The target is gluconate 5-dehydrogenase from Pseudomonadota.

Target sequence: MFDLSGQVALVTGASRGIGEAAARSLAKYGAKVLLAARSGTDIERIAGEIRAEGRDATAVVCDVADYDEVVKAVQTAIDTYGGLDILVNNAGVIEPISRIEDSDPAEWDKVIDINVKGVYHGLRAVAPHMLAKGAGTVVNISSGAAVSALEGWSHYCASKAAALSLTRCADKEFGDKGLRIVGLSPGTVATQMQVDIKASGLNPVSQLDPSVHIPASWVGEAICWLCTPAGDAYRGVDCSLRDEDVRKSVGLI

Starting binder sequence: GDDDDDDDDELQEMLDFLDDMSSFLLKEILPLRKILKQNKKNSGGKKSKKDKEEDKLITAEIEQLLEEQLQVMDAMELLQIAQQRSR

Computed backbone of the complex, before any changes:
Amino acid sequence: MFDLSGQVALVTGASRGIGEAAARSLAKYGAKVLLAARSGTDIERIAGEIRAEGRDATAVVCDVADYDEVVKAVQTAIDTYGGLDILVNNAGVIEPISRIEDSDPAEWDKVIDINVKGVYHGLRAVAPHMLAKGAGTVVNISSGAAVSALEGWSHYCASKAAALSLTRCADKEFGDKGLRIVGLSPGTVATQMQVDIKASGLNPVSQLDPSVHIPASWVGEAICWLCTPAGDAYRGVDCSLRDEDVRKSVGLI
Amino acid sequence: GDDDDDDDDELQEMLDFLDDMSSFLLKEILPLRKILKQNKKNSGGKKSKKDKEEDKLITAEIEQLLEEQLQVMDAMELLQIAQQRSR
């Protein structure tokens, strides 16, 4: 299906969920994968499992809010595997949900440090290497929050809107220089059983199409697909995995 | 169909309903978060095994409610895509 042999990928937030699925799918299609996350135990376990399958994977502890740690992760990929072709900016947090007037500024600021600055740090760290090669793909994991407003979600909505803006700006600056900068809005990943909120009787979430939950493996496949020339169609925009045309193009349906 | 305004009104009504559902879910989340913060204060940072298990259950409930709010965002995005295609 996809052939990423000879390519090197760095995935942030790789310890669970979408980041783990991205790392496993990239490796499945032949990429050498650097798994970056704050949880060393989880990424070492995942990297070991990928290696046990006969693939190349390395774990690096990295807090994306710290630019020097992101630079170190990029350099580790180059030193270990000879280069870096793919960056998946996936690290992010959703907590803490609060109305603005009740929010803790320090907690609110941390979301920006990870969800916005982490994306910028990734872009800034890979750009010199990828531009010198004239090739590279960056996938910024996005959300419907980038274009939505929900009560209690100001930190997350603002952070994803900023990340989408970074996707747009990076494409404007780098797109004609051989880099593919795309966003991916993956939808809600099926990582947990649905909660039945019986008292409401008006829970539209439980009545939504069962396909609302996207398997994490589907997100991993979509990321790999965006790392091929097919991804050029989504330069500078968020690709939505909720879009049936996208799902068909990836081969999921 | 010549009723584009009626279609837009129906889509907006669906968006408003999803926004109301998100607000309902928030009202469920906030008290749980308050409990977690109070438990942290009461223990002074030291937690018994029983208190750690309670915090895990509350955290799991919050995570599930947050996932439902994310589904609301996804549904709103899907409606926006459908609206753009109808134009």

Nothing here is measured: all structures and all effects on binding are model predictions.

Round 1 tests S22Y+F24L+E68F. Binder Ser22, in helix 1, packs on target Leu150, Phe24 has no steady contact, and Glu68, in helix 2, lies against target Val205. With these replacements, the binder is expected to bind less tightly. No reliable pose emerges. The added aromatic rings may crowd the interface, but their effects cannot be separated.

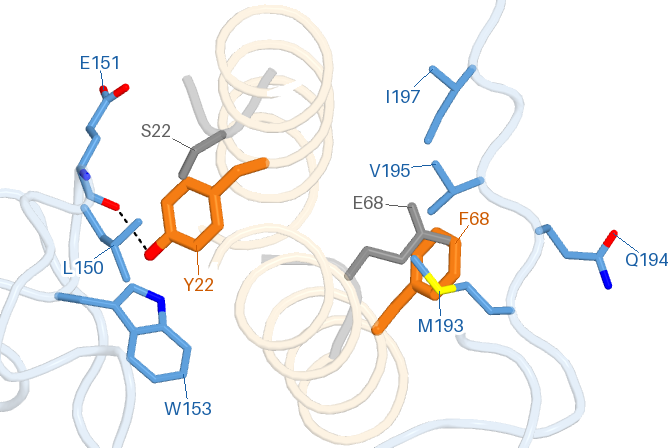
E68F and S22Y near target Leu150, Glu151 and Met193, with old side chains gray, new ones orange and target residues blue. Dashes in these pictures mark polar contacts in a single prediction; the text follows the consensus of the predictions, so the two can differ.

Round 2 tests R33L+L70I+I81T. Binder Arg33 forms a salt bridge with target Glu95 and touches Pro96, Leu70 rests on target Ile94 and Trp153, and Ile81 grazes target Ser240. The change is predicted to hurt binding. The complex cannot be placed with confidence, and leucine's inability to pair with Glu95 is one possible cause.

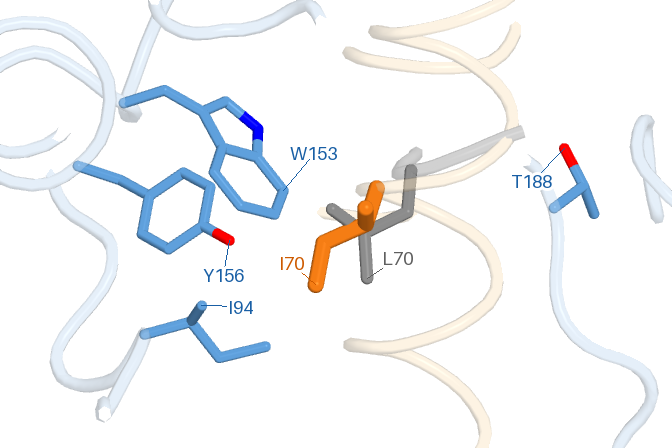
L70I with target Ile94, Trp153 and Tyr156.

Round 3 makes M73D in helix 2, where the methionine packs on target Ala145, Leu150 and Trp153. Set against the working design, the variant is a weaker binder in the model. Its pose is uncertain, probably because a short, charged side chain is costly to bury among these nonpolar groups.

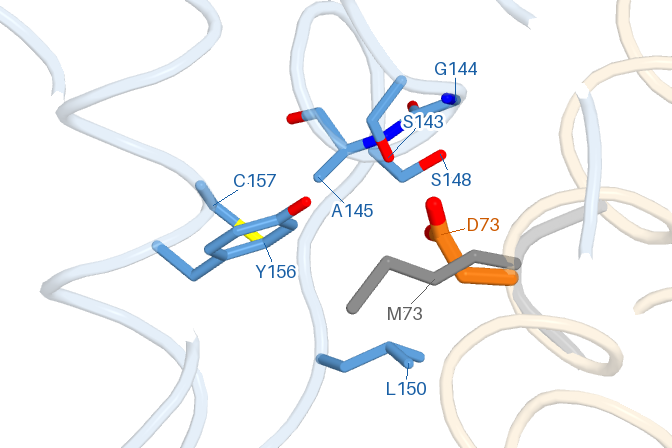
M73D laid onto the earlier design's pose, with target Ala145, Leu150 and Cys157.

Round 4 makes Q69L. Binder Gln69 both packs on and hydrogen-bonds to target Trp153. The variant is predicted to bind less avidly than the working design. No dependable pose is found. Leucine is similar in size but cannot form the hydrogen bond, suggesting that the polar amide matters.

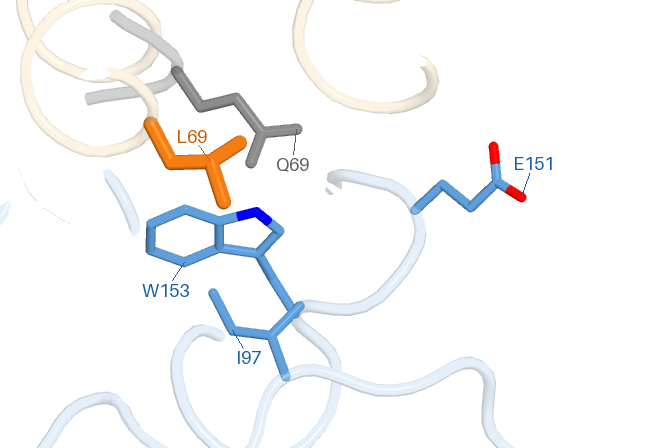
Q69L with target Ile97, Glu151 and Trp153.

Round 5 tests D5E+L26F+E67Q. Binder Asp5 has no steady partner, Leu26 lies on target Glu151 and Gly152, and Glu67 hydrogen-bonds to target Thr191. These replacements leave predicted affinity about the same. Phe26 also reaches target Ile97, Ser98 and Arg99, but the pose shifts, Gln67 loses Thr191, and binder Gln71 loses hydrogen bonds. Gains and losses may cancel, and the starting design is retained.

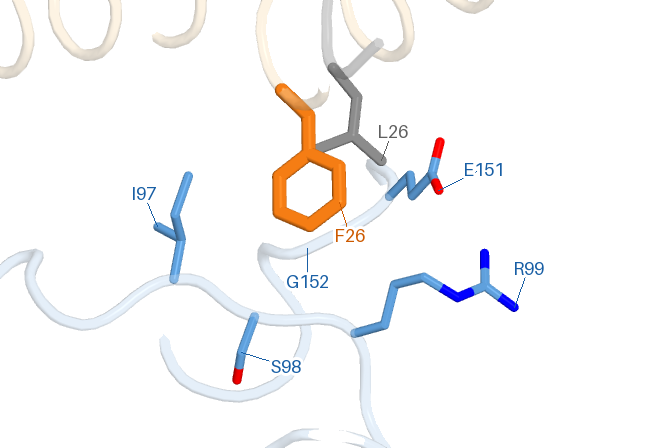
L26F with target Ile97, Arg99 and Glu151.

Round 6 tests S23R+L66I. Binder Ser23 hydrogen-bonds to target Glu151, and Leu66 packs on the target's loop residues Glu95, Ile97 and Trp153. Computed affinity turns out higher. Arg23 lies along Glu151 and forms a salt bridge with it, while Ile66 keeps the leucine's partners. The pose shifts, bringing binder Leu30 onto target Arg99. The charge pair is a plausible source of the gain, though it is not tested alone. This variant becomes the working design.

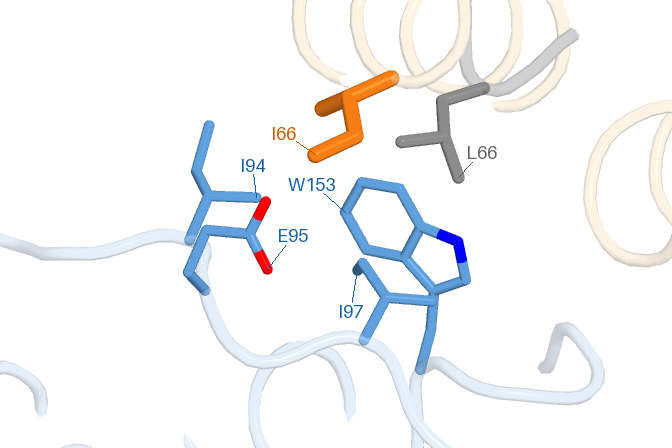
L66I with target Glu95, Ile97 and Trp153.

Round 7 tests E68R+Q80K+A82E in helix 2. The original residues only brush target Met193, Val147 and Gln207, respectively. The binder is expected to bind about as tightly as before. None of the new side chains holds a steady contact, so these positions seem peripheral, and the replacements are dropped.

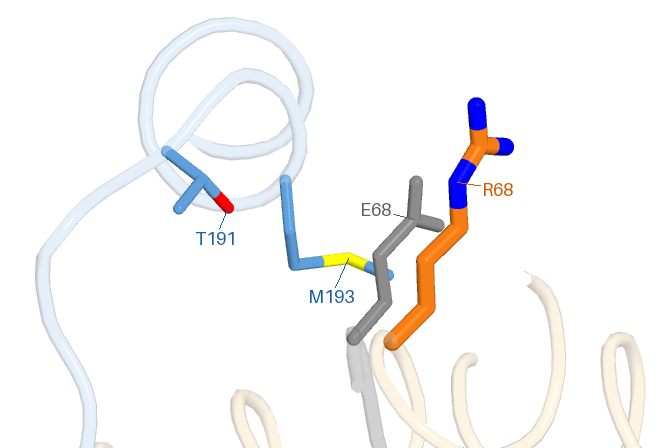
E68R with target Thr191 and Met193.

Round 8 tests D7Y+Q69Y. Binder Asp7 skims target Leu202, and Gln69 holds its hydrogen bond to target Trp153. The change is predicted to hurt binding severely. No credible pose results. Together with Q69L, this suggests that Trp153 favors glutamine here over a nonpolar or bulky neighbor, although D7Y may contribute.

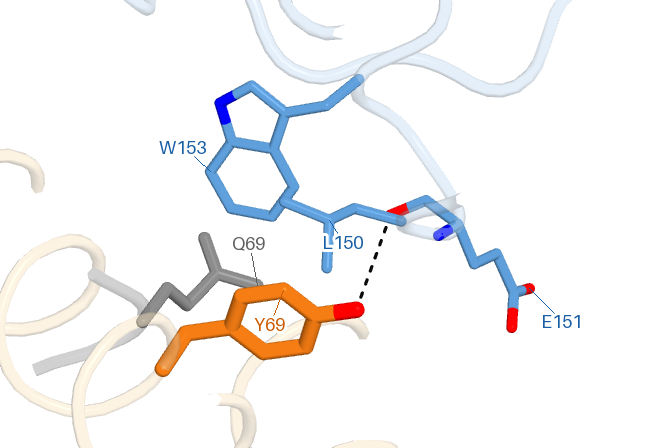
Q69Y with target Leu150, Glu151 and Trp153.

Round 9 tests F17W+I66Y. Binder Phe17 touches target Val195, and Ile66 sits against target Glu95, Ile97 and Trp153. The variant is modelled as a weaker binder than the working design. Trp17 has no steady contact. Tyr66 adds packing on target Ile94 and a hydrogen bond to Glu95, but binder Gln69 loses its bond to Trp153. The larger ring may gain contacts at its neighbor's expense.

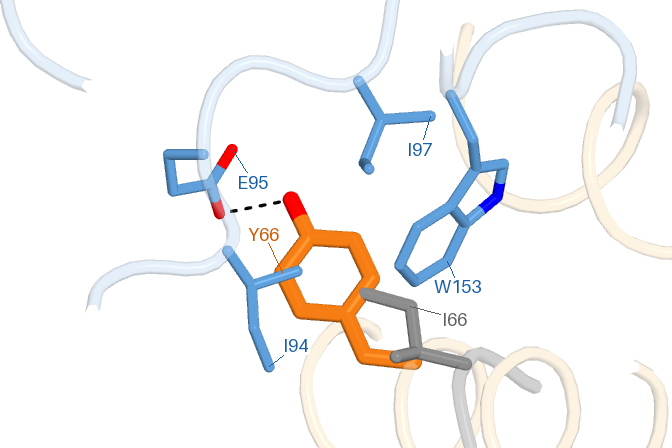
I66Y with target Ile94, Glu95, Ile97 and Trp153.

Round 10 tests F17W+R33K. Binder Phe17 touches target Val195, while Arg33 pairs with target Glu95, packs on Pro96 and Ile97, and hydrogen-bonds to the Ile97 backbone. The variant is predicted to bind about as well as the working design. Lys33 keeps only the salt bridge, which appears sufficient. Trp17 again lacks a partner, and its tolerance here points to I66Y as the liability in round 9. Neither replacement is kept.

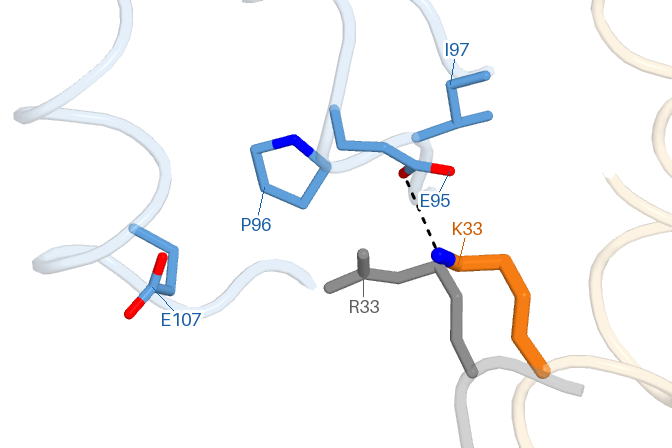
R33K with target Glu95, Pro96 and Ile97.

Round 11 tests E10R+D74A+L79Q. Binder Glu10 hydrogen-bonds to target Ser200 and touches Leu202. Asp74 hydrogen-bonds to target Thr188, including its backbone, and packs on Gly187 and Arg242, while Leu79 covers target Pro204 and Leu208. These replacements sharply lower predicted affinity. The pose is unresolved. Alanine cannot supply the bonds to Thr188, a plausible cause, but the other replacements also alter contacting residues.

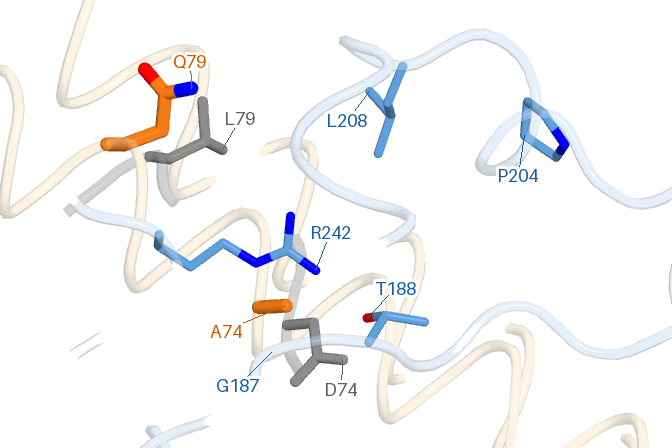
D74A and L79Q with target Thr188, Pro204, Leu208 and Arg242.

Round 12 tests E13Q+E68M. Binder Glu13 has no lasting contact, and Glu68 barely reaches target Met193. Computed affinity is essentially unchanged. Gln13 remains free, and Met68 packs on target Leu208 and Pro210 while binder Leu78 loses Leu208. One nonpolar contact may simply substitute for another, and the working design stands.

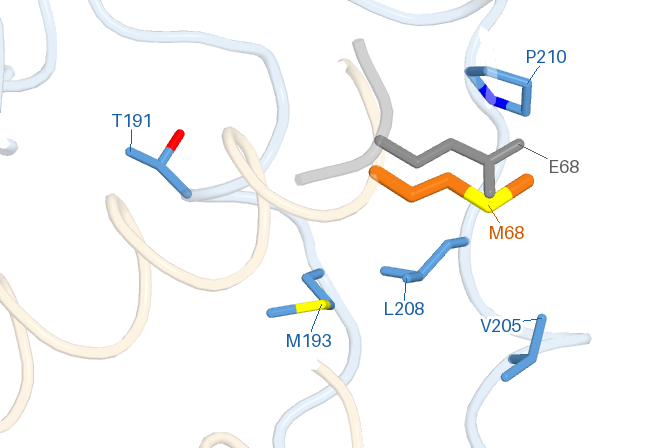
E68M with target Met193, Leu208 and Pro210.

Round 13 makes E77R in helix 2. The glutamate packs on target Gly144 and hydrogen-bonds to Ser185, in a target strand. With E77R, the binder is expected to bind less tightly. Arg77 gives up these contacts and rests on target Val147. The site appears to prefer a hydrogen-bond acceptor to a long, positive side chain.

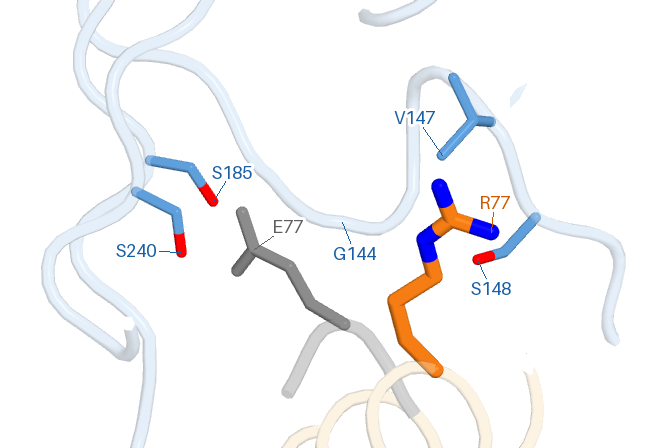
E77R with target Gly144, Val147 and Ser185.

Round 14 makes M73F. Binder Met73 sits among target Gly144, Ala145, Leu150 and Trp153. The change is predicted to help binding. In a shifted pose, Phe73 leaves Gly144, keeps the other partners and adds target Ser148 and Cys157, while binder Val72 settles on Leu150. The ring probably fills this largely nonpolar pocket better, consistent with the poor result for aspartate. M73F joins the working design.

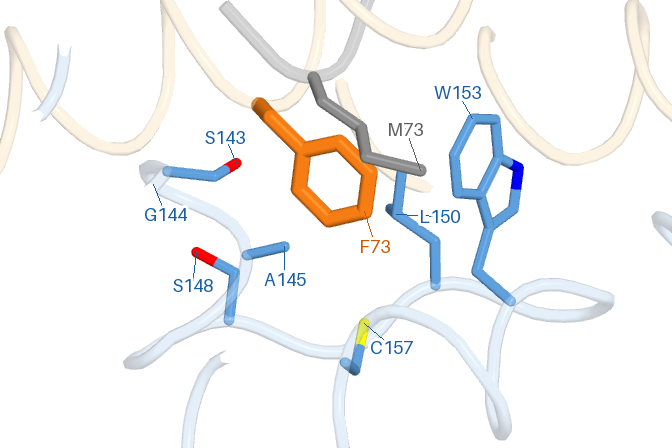
M73F with target Ala145, Ser148, Leu150, Trp153 and Cys157.

Round 15 tests R33K+L78M+R85K. Binder Arg33 pairs with target Glu95 and touches Pro96, Leu78 grazes target Arg242, and Arg85 forms salt bridges with target Asp243 and Asp245. Set against the working design, the variant is a stronger binder in the model. Both lysines preserve the salt bridges, and flexible Met78 packs on target Leu208 and Arg242. That packing may explain the gain, although no replacement is isolated and some contacts elsewhere are lost. All three are carried forward.

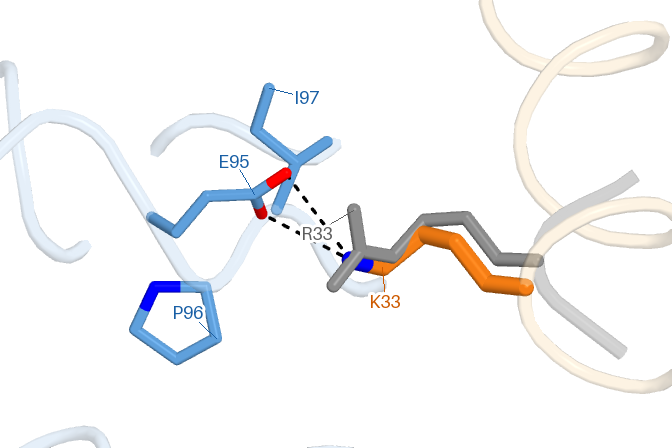
R33K with target Glu95, Pro96 and Ile97.

Round 16 makes Q80R, where binder Gln80 lightly touches target Val147 and Ser148. The variant is predicted to bind about as avidly as the working design. Arg80 gains a hydrogen bond to Ser148, which may add little if it competes with water at the interface edge. It is not kept.

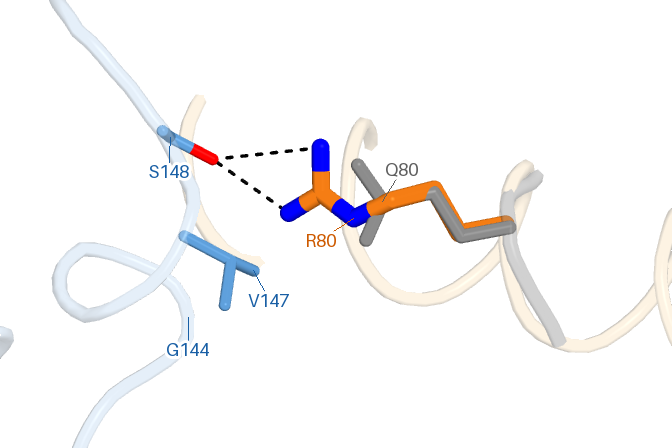
Q80R with target Gly144, Val147 and Ser148.

Round 17 tests S22D+L26E+L70F. Binder Ser22 lies on target Leu150, Leu26 on target Glu151 and Gly152, and Leu70 on target Trp153. These replacements greatly lower predicted affinity. No trustworthy pose is obtained. The new carboxylates near Glu151 would be expected to repel it, and Phe70 may also crowd Trp153.

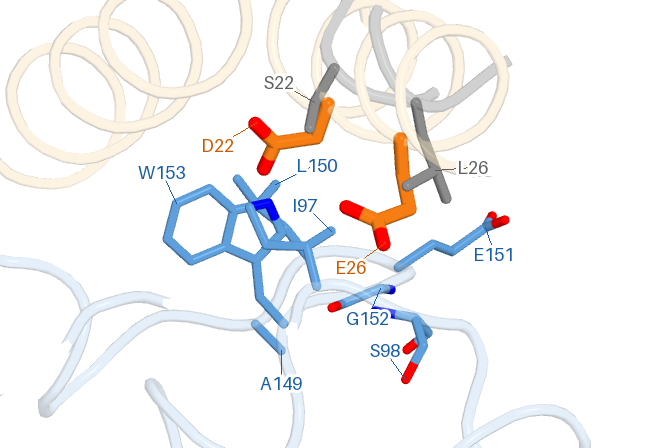
L26E and S22D laid onto the earlier design's pose, with target Leu150, Glu151 and Gly152.

Round 18 tests D19N+L30F+E77R. Binder Asp19 sits near the like charge of target Glu151, and Leu30 packs on target Arg99. Glu77 hydrogen-bonds to target Ser185 and Ser240 and touches Gly144 and Arg242. Computed affinity turns out lower. Asn19 removes the charge conflict and Phe30 adds target Ile97 and Ser98, but Arg77 makes only glancing contacts and binder Asp74 loses a hydrogen bond to target Thr188. As in round 13, losing Glu77 is the likely cause.

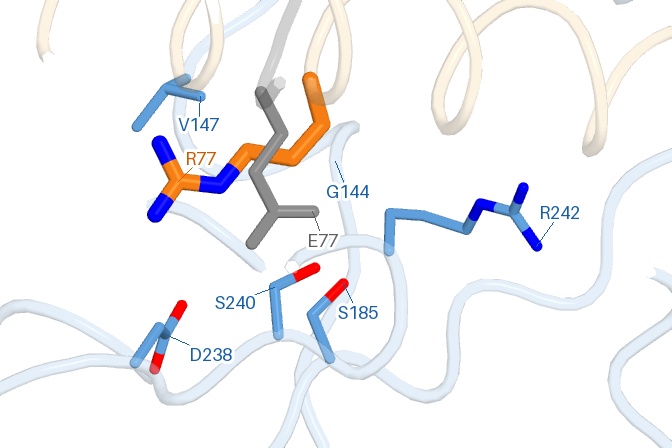
E77R with target Ser185, Ser240 and Arg242.

The best design is that of round 15, carrying S23R+R33K+L66I+M73F+L78M+R85K. It has a confidently modelled interface and is predicted to bind far better than the starting design.

Final binder sequence: GDDDDDDDDELQEMLDFLDDMSRFLLKEILPLKKILKQNKKNSGGKKSKKDKEEDKLITAEIEQLIEEQLQVFDAMEMLQIAQQKSR

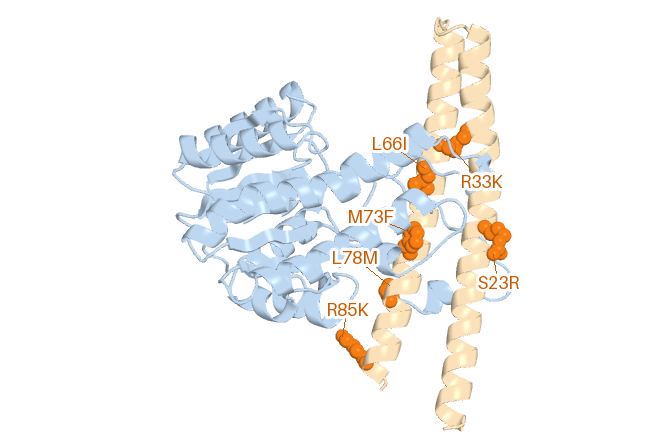
The final complex, with the target pale blue, the binder pale orange and side chains that differ from the start as orange spheres.

The predictions favor a nonpolar center on helix 2. Phenylalanine at binder position 73 fills the pocket around target Ala145, Leu150, Trp153 and Cys157, supported by aliphatic residues at 66, 70, 72 and 76, with Met78 on target Leu208 and Arg242. Specific polar partners flank this center: binder Gln69 for target Trp153, Asp74 for target Thr188 and Arg242, and Glu77 for target Ser185 and Ser240. Positive side chains at binder positions 23, 33 and 85 meet target Glu151, Glu95 and the Asp243/Asp245 pair, respectively.

Single replacements argue against aspartate at binder position 73, leucine at 69 and arginine at 77. Combined replacements argue less directly against tyrosine at 66 or 69, loss of Asp74, and added acids near target Glu151. Extra contacts from binder positions 68 and 80 bring no predicted benefit.